Reading side-chain swaps in a nanobody against a DUF4440 protein

The target is a DUF4440 domain-containing protein from Bacilli, and the sequence used here may be one domain of it. Its binding site spans strands, a stretch of helix and nearby loops, with aromatic and aliphatic side chains lying among charged ones.

Target sequence: MKPENRESGQFIEVLHPDFKEFGMSGKVYDRSDFECIELHVAEYEISDFQVEHLAEDCRLCTYTLIDHTRHIKTNRTSIWKMHEGDWKLLFHQGTVKQDPY

Starting nanobody (VHH) sequence: QVQLQESGGGLVQAGGSLRLSCTTSGFTFSAYVISWFRQAPGEEREFVGAIHVPLGATDYADSVKGRFTISRDNAKNTFYLQMNSLKTEDTAVYYCAKLPLGYGYRRPSDVEYWGQGTQVTVSS

Residues are numbered sequentially along each chain, without an antibody numbering scheme. Of the nanobody's binding loops, CDR1 starts out against target Trp80, Asp86 and Trp87. CDR2 pairs its backbone with the target strand carrying Tyr44 and Ile46, while CDR3 reaches target Ile46, Phe49, His53, Trp80 and Trp87.

All structures and binding effects described here are computed, and none has been tested by experiment. Each round makes one swap in the incumbent, the best design so far, and is judged against it.

Round 1 changes binder Tyr105 to Arg. This CDR3 tyrosine rests against target Ile46 and Phe49. With arginine in place, predicted binding falls, and the start remains the incumbent. The variant cannot be placed reliably on the target, so its contacts are unknown, but a flexible, charged side chain is plausibly a poor match for that hydrophobic patch.

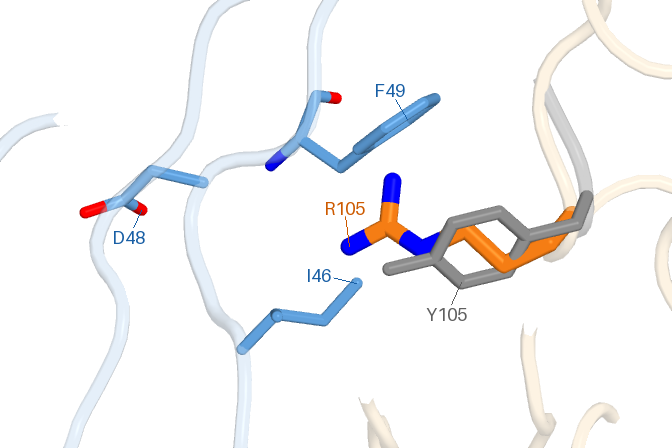
Binder Tyr105 (gray) to Arg (orange), with the variant laid onto the earlier pose beside target Ile46, Asp48 and Phe49 (blue). Dashes in these pictures mark polar contacts in a single prediction; only those that persist from model to model count as bonds in the text.

Round 2 changes binder Gly102 to Leu, also in CDR3. The glycine only grazes target Val51, His53 and Arg59. The short version for this swap: likely no change in binding, so it is not kept. Leucine does reach target Arg59, Trp80 and Trp87. The cost of accommodating a larger side chain may offset the added packing.

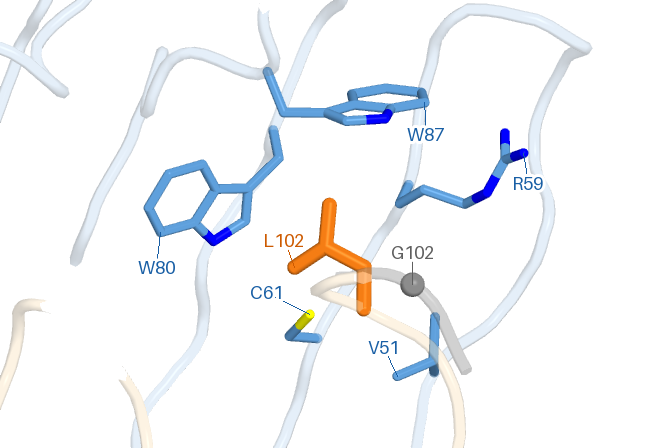
Binder Gly102 to Leu, with target Val51, Arg59, Cys61, Trp80 and Trp87.

Round 3 changes binder Tyr103 to Gly, at a CDR3 position that leans on target His53. There is reason to expect that this makes binding weaker, and the tyrosine stays. No dependable pose emerges. Glycine removes the ring and loosens the backbone, and either effect could be responsible.

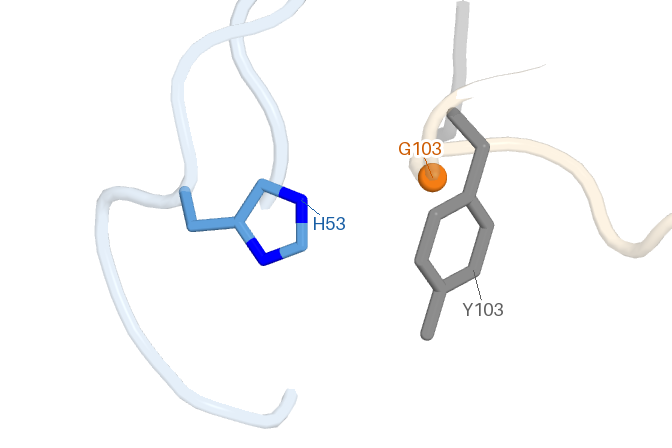
Binder Tyr103 to Gly, with target His53.

Round 4 changes binder Ala57 to Val in CDR2, where the alanine sits against target Tyr44. The computed result is weaker binding, so the swap is dropped. The variant's placement is too uncertain to read contacts from. One possibility is that a branched side chain fits badly so close to the paired backbones.

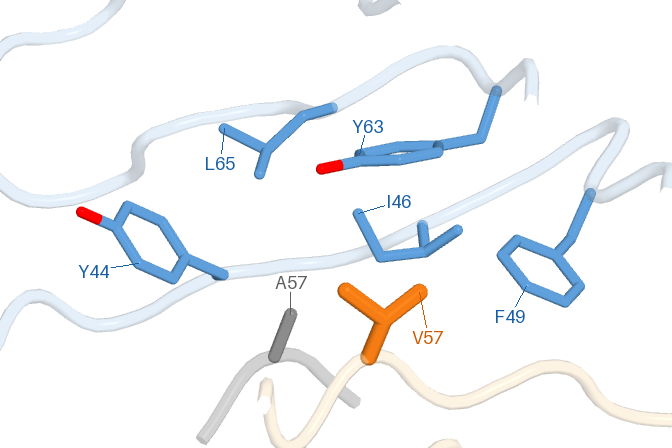
Binder Ala57 to Val, with target Tyr44, Ile46, Phe49, Tyr63 and Leu65.

Round 5 changes binder Tyr105 to Val, replacing the ring that lies on target Ile46 and Phe49. With valine in place, modelled binding falls, and the incumbent stands. Again there is no trustworthy pose. Since valine is nonpolar but short, hydrophobic character alone seems insufficient here.

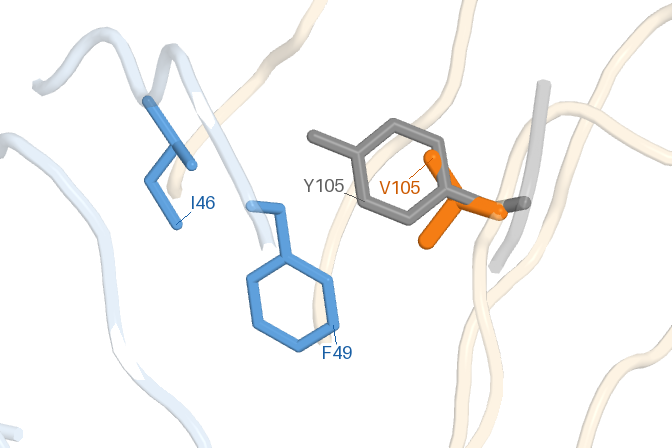
Binder Tyr105 to Val, with target Ile46 and Phe49.

Round 6 changes binder Gly102 to Pro, returning to the glycine that skims target Val51, His53 and Arg59. The short version for proline: likely far better binding, and this variant becomes the incumbent. Proline settles against target Arg59, Trp80 and Trp87, while binder Phe29 leaves target Asp86 and binder Tyr103 leaves target His53. Leucine reaches the same partners without benefit, so touching them cannot be the whole explanation. Proline's compact ring restricts the backbone and may hold the loop in a shape suited to binding.

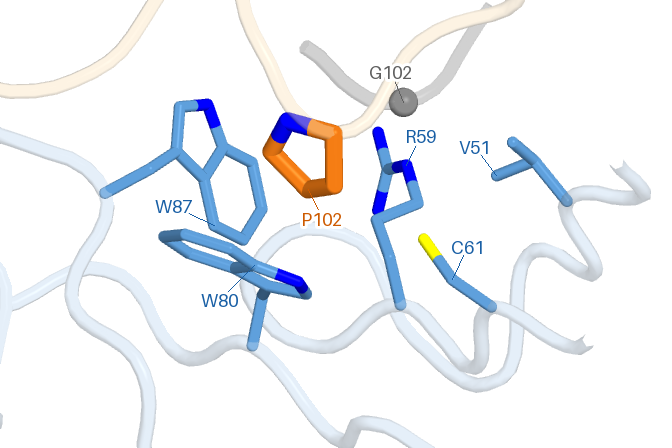
Binder Gly102 to Pro, with target Val51, Arg59, Cys61, Trp80 and Trp87.

Round 7 changes binder Gly104 to Asp. This CDR3 glycine makes only glancing contact with target Val51. There is reason to expect stronger binding, and Asp104 joins Pro102 in the incumbent. The aspartate itself merely brushes target Phe49 and Val51, but the nanobody shifts. The backbone of binder Pro102 gains a hydrogen bond to target Arg59, and binder Phe29 and Ser30 meet target Val14 and Gln10, respectively. Binder Ala31 loses target Trp80, and binder His52 loses target Phe49. The benefit is probably indirect, arising from loop shape.

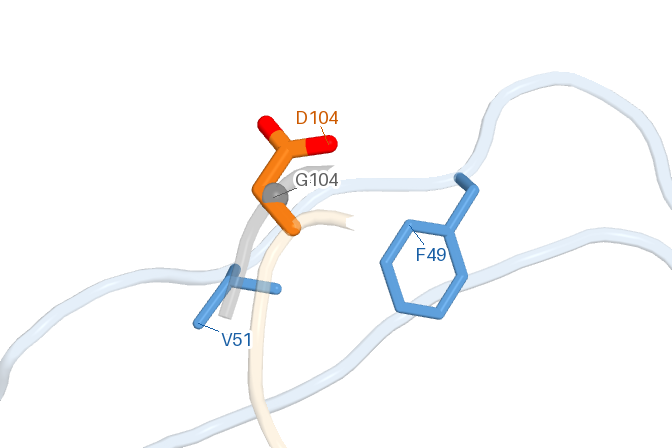
Binder Gly104 to Asp, with target Phe49 and Val51.

Round 8 changes binder Pro102 to Gly. The proline lies against target Arg59, Trp80 and Trp87, with its backbone bonded to that arginine. Weaker binding is computed for this reversal, so proline stays. Glycine keeps the hydrogen bond but loses the packing. The pose also moves, separating binder Phe29 from target Val14 and binder framework residue Lys76 from target Glu7. This supports the idea that proline supplies both fit and stiffness.

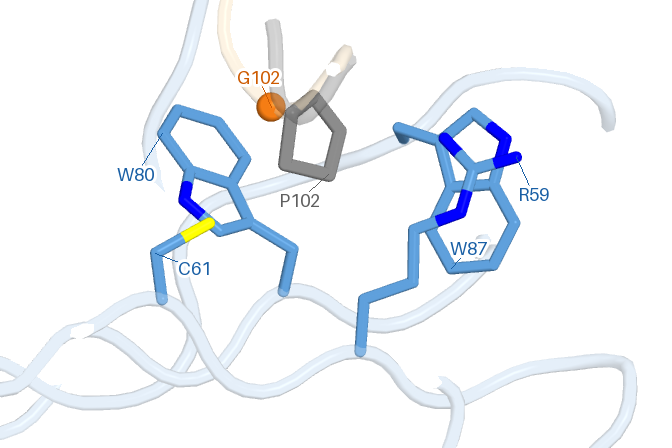
Binder Pro102 to Gly, with target Arg59, Cys61, Trp80 and Trp87.

Round 9 changes binder Phe29 to Ser in CDR1, where the ring touches target Glu13 and Val14. With serine in place, predicted binding stays level, and the incumbent is unchanged. Serine finds no lasting partner, and binder Lys76 loses target Glu7. The ring's contact with this helix apparently contributes little.

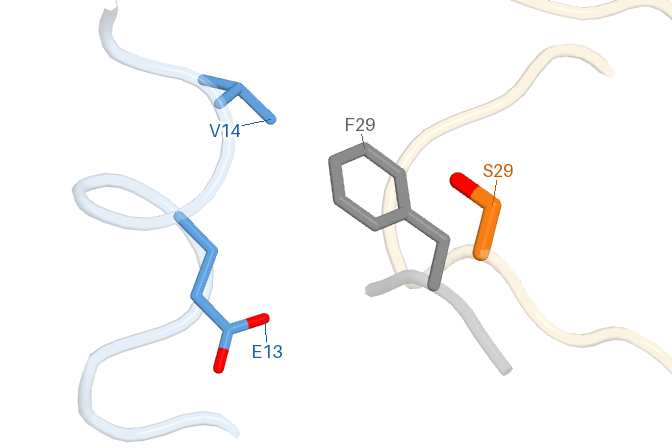
Binder Phe29 to Ser, with target Glu13 and Val14.

Round 10 changes binder Thr58 to Asn. This CDR2 residue forms backbone-to-backbone hydrogen bonds with target Tyr44 and Ile46. In short, no change in binding is expected, and threonine is retained. The bonds survive, although a shift in pose parts binder Leu55 from target Tyr44 and binder Lys76 from target Glu7. The tolerance makes sense for an interaction that uses main-chain atoms.

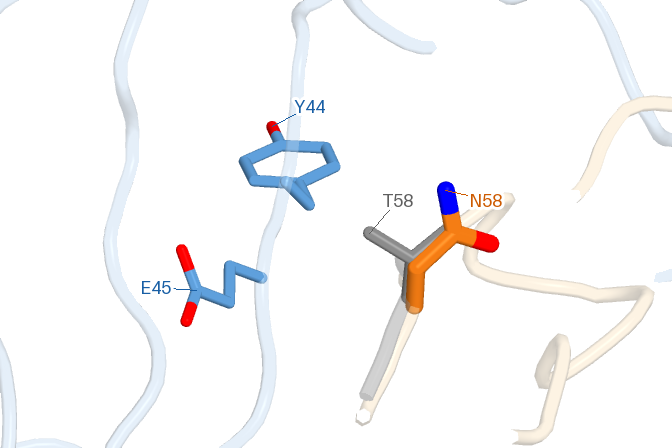
Binder Thr58 to Asn, with target Tyr44 and Glu45.

Round 11 changes binder Leu101 to Asp, at a CDR3 position resting on target Trp80. There is reason to expect that binding is neither stronger nor weaker, so the swap is not carried forward. Aspartate still contacts that tryptophan, and binder Ala31 now does too, while binder Ser30 and Lys76 lose target Gln10 and Glu7. A large hydrophobic side chain seems unnecessary here.

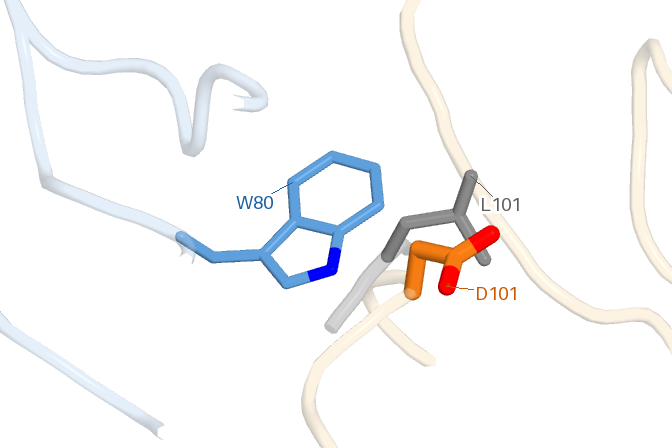
Binder Leu101 to Asp, with target Trp80.

Round 12 changes binder Ser30 to Asp. The CDR1 serine touches target Gln10 and hydrogen-bonds to its backbone. Computed binding is unaltered, and serine stays. Aspartate holds no consistent contact with the target. The serine's bond may be worth little because water can satisfy the same groups.

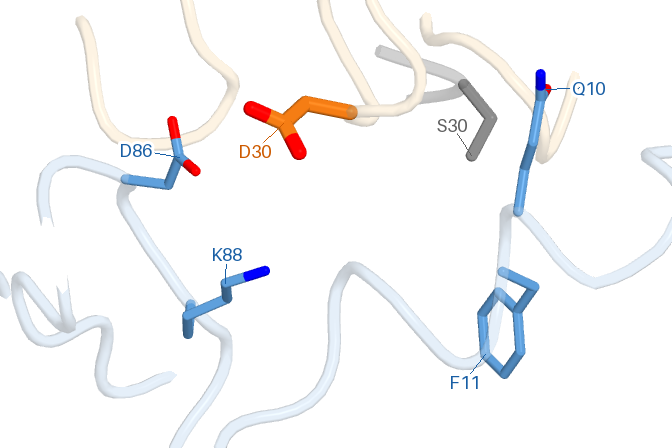
Binder Ser30 to Asp, with target Gln10, Phe11, Asp86 and Lys88.

Round 13 changes binder Tyr103 to Phe. In the incumbent, this tyrosine now lies against target Arg59 and Trp87. With phenylalanine in place, modelled binding holds level, and tyrosine is kept. The new ring has the same partners, though binder Lys76 loses target Glu7. The hydroxyl therefore looks dispensable, with the ring doing the work.

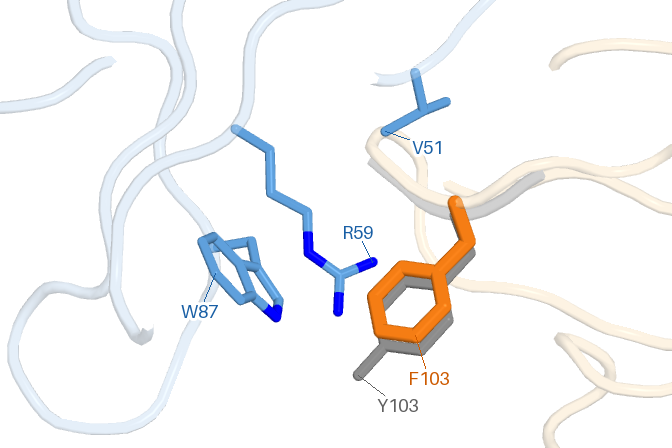
Binder Tyr103 to Phe, with target Val51, Arg59 and Trp87.

Round 14 changes binder Tyr105 to Met. The tyrosine's partner at this stage is target Phe49. The short version for methionine: likely far worse binding, so the incumbent stands. Methionine still touches target Phe49, and the only contact lost, binder Lys76 with target Glu7, also disappears in neutral swaps. The contacts thus do not explain the size of the drop. A flexible chain may be unable to replace the packing of one flat ring against another.

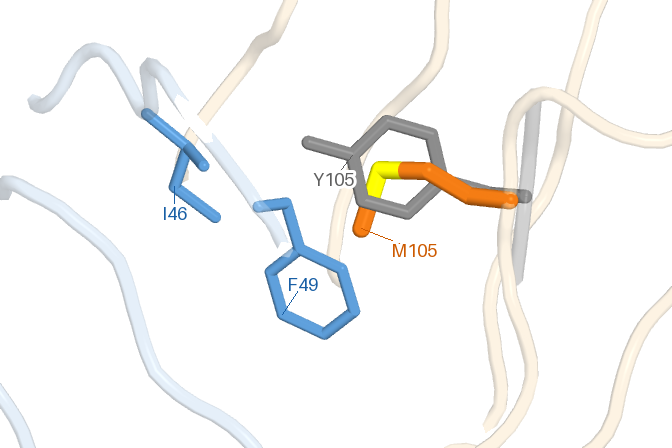
Binder Tyr105 to Met, with target Ile46 and Phe49.

Round 15 changes binder Tyr105 to Leu, again at the contact with target Phe49. There is reason to expect much weaker binding, and the swap is discarded. Leucine makes no stable contact, and the nanobody repositions. Binder Tyr103 meets target Phe49, binder Arg107 hydrogen-bonds to target His53, and CDR1 rearranges along the helix. These new contacts evidently fail to compensate. Together with arginine, valine and methionine, leucine points to a need for tyrosine's shape and reach.

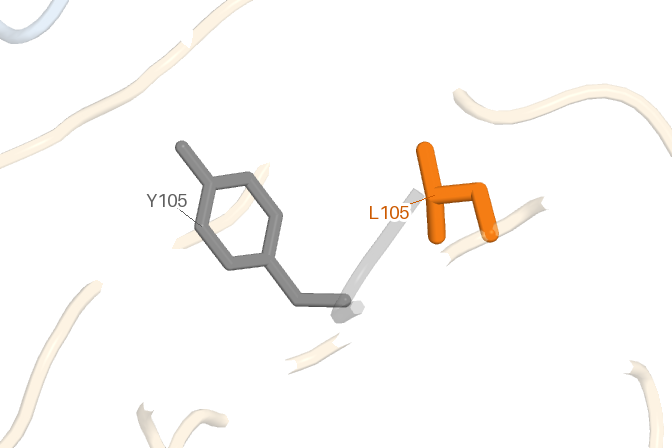
Binder Tyr105 to Leu, with the old binder laid onto the new pose and no target residue close enough to draw.

Round 16 changes binder Ala57 to Val, this time alongside Pro102 and Asp104. The alanine now touches target Tyr44 and Ile46. The computed outcome is weaker binding, and alanine stays. Valine keeps those partners and adds target Glu45, but binder Leu55 comes off target Tyr44, and CDR1 trades contacts at target Gln10 and Val14 for ones at Trp80 and Asp86. As valine fares worse in both backgrounds, its extra bulk probably disturbs how CDR2 sits on the strand.

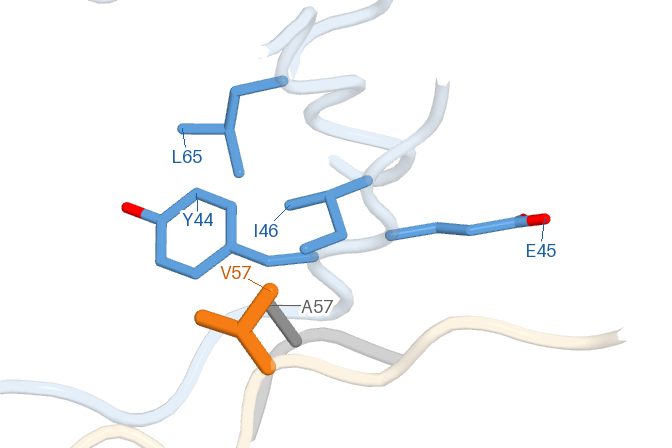
Binder Ala57 to Val, with target Tyr44, Glu45, Ile46 and Leu65.

Round 17 changes binder Leu101 to Ala, shortening the side chain that rests on target Trp80. With alanine in place, predicted binding rises, and this variant becomes the incumbent. Alanine keeps the tryptophan contact as the pose adjusts. Binder His52 regains target Phe49, while binder Phe29, Ser30 and Lys76 lose target Val14, Gln10 and Glu7, respectively. A small nonpolar group may let the loop seat more comfortably than either bulky leucine or charged aspartate does.

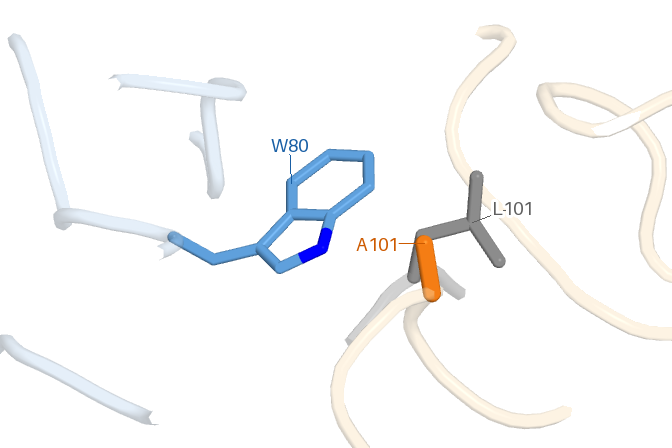
Binder Leu101 to Ala, with target Trp80.

Round 18 changes binder Tyr103 to Ile, replacing the ring held against target Arg59 and Trp87. The short version for isoleucine: likely worse binding, so tyrosine remains. Isoleucine only grazes target Phe49 and Val51. In the shifted pose, binder Pro102 loses its hydrogen bond to target Arg59, although CDR2 gains contacts with target Leu39 and Tyr44. With phenylalanine tolerated and glycine and isoleucine disfavored, this position seems to need an aromatic face, a common partner for arginine and tryptophan.

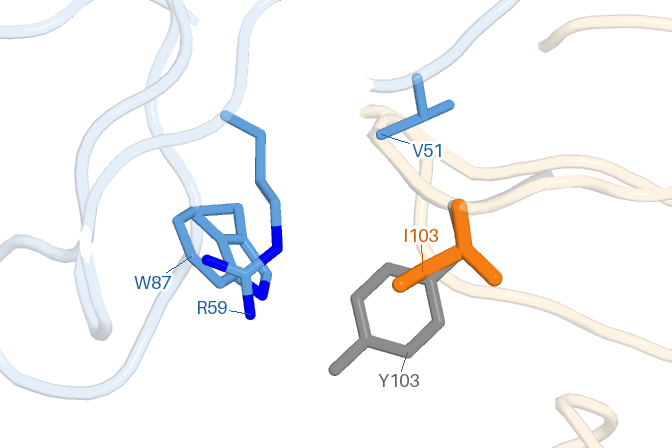
Binder Tyr103 to Ile, with target Val51, Arg59 and Trp87.

The best design of the series is the incumbent from round 17, which carries Leu101 to Ala, Gly102 to Pro and Gly104 to Asp. It is predicted to bind far better than the start, and its interface is modelled with confidence.

Final sequence: QVQLQESGGGLVQAGGSLRLSCTTSGFTFSAYVISWFRQAPGEEREFVGAIHVPLGATDYADSVKGRFTISRDNAKNTFYLQMNSLKTEDTAVYYCAKLPAPYDYRRPSDVEYWGQGTQVTVSS

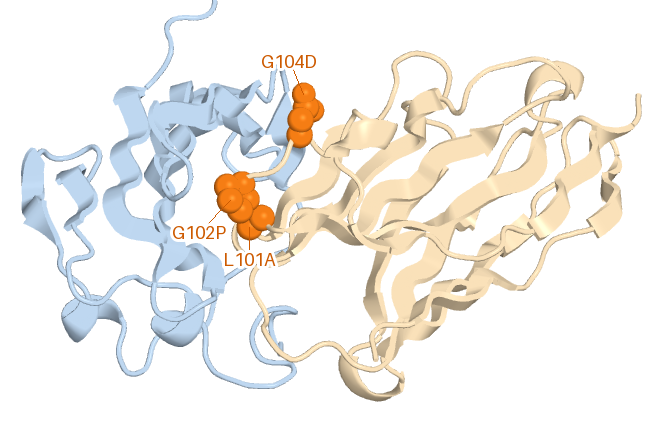
The whole final complex, with the target in pale blue, the binder in pale orange and the side chains that differ from the start as orange spheres.

Against this target, the predictions favor a CDR3 shaped to the surface formed by target Arg59, Trp80 and Trp87. On the binder, that means a small alanine at 101, a rigid proline at 102 and an aromatic ring at 103, either tyrosine or phenylalanine. Aspartate is preferred to glycine at 104, probably for its effect on the loop. Binder Tyr105 is best left against target Phe49, since every replacement tried lowers predicted binding, though no other aromatic residue is tested there.

In CDR2, the favored design pairs the backbone of binder residue 58 with target Tyr44 and Ile46 and keeps a small alanine at 57. It also retains a salt bridge from binder Lys65 to target Glu45, whose worth no swap tests. Binder positions 29 and 30 appear more forgiving. The predictions argue against glycine at binder 102 or 103, non-aromatic side chains at 103 or 105, and branched bulk at 57, even when it adds a contact.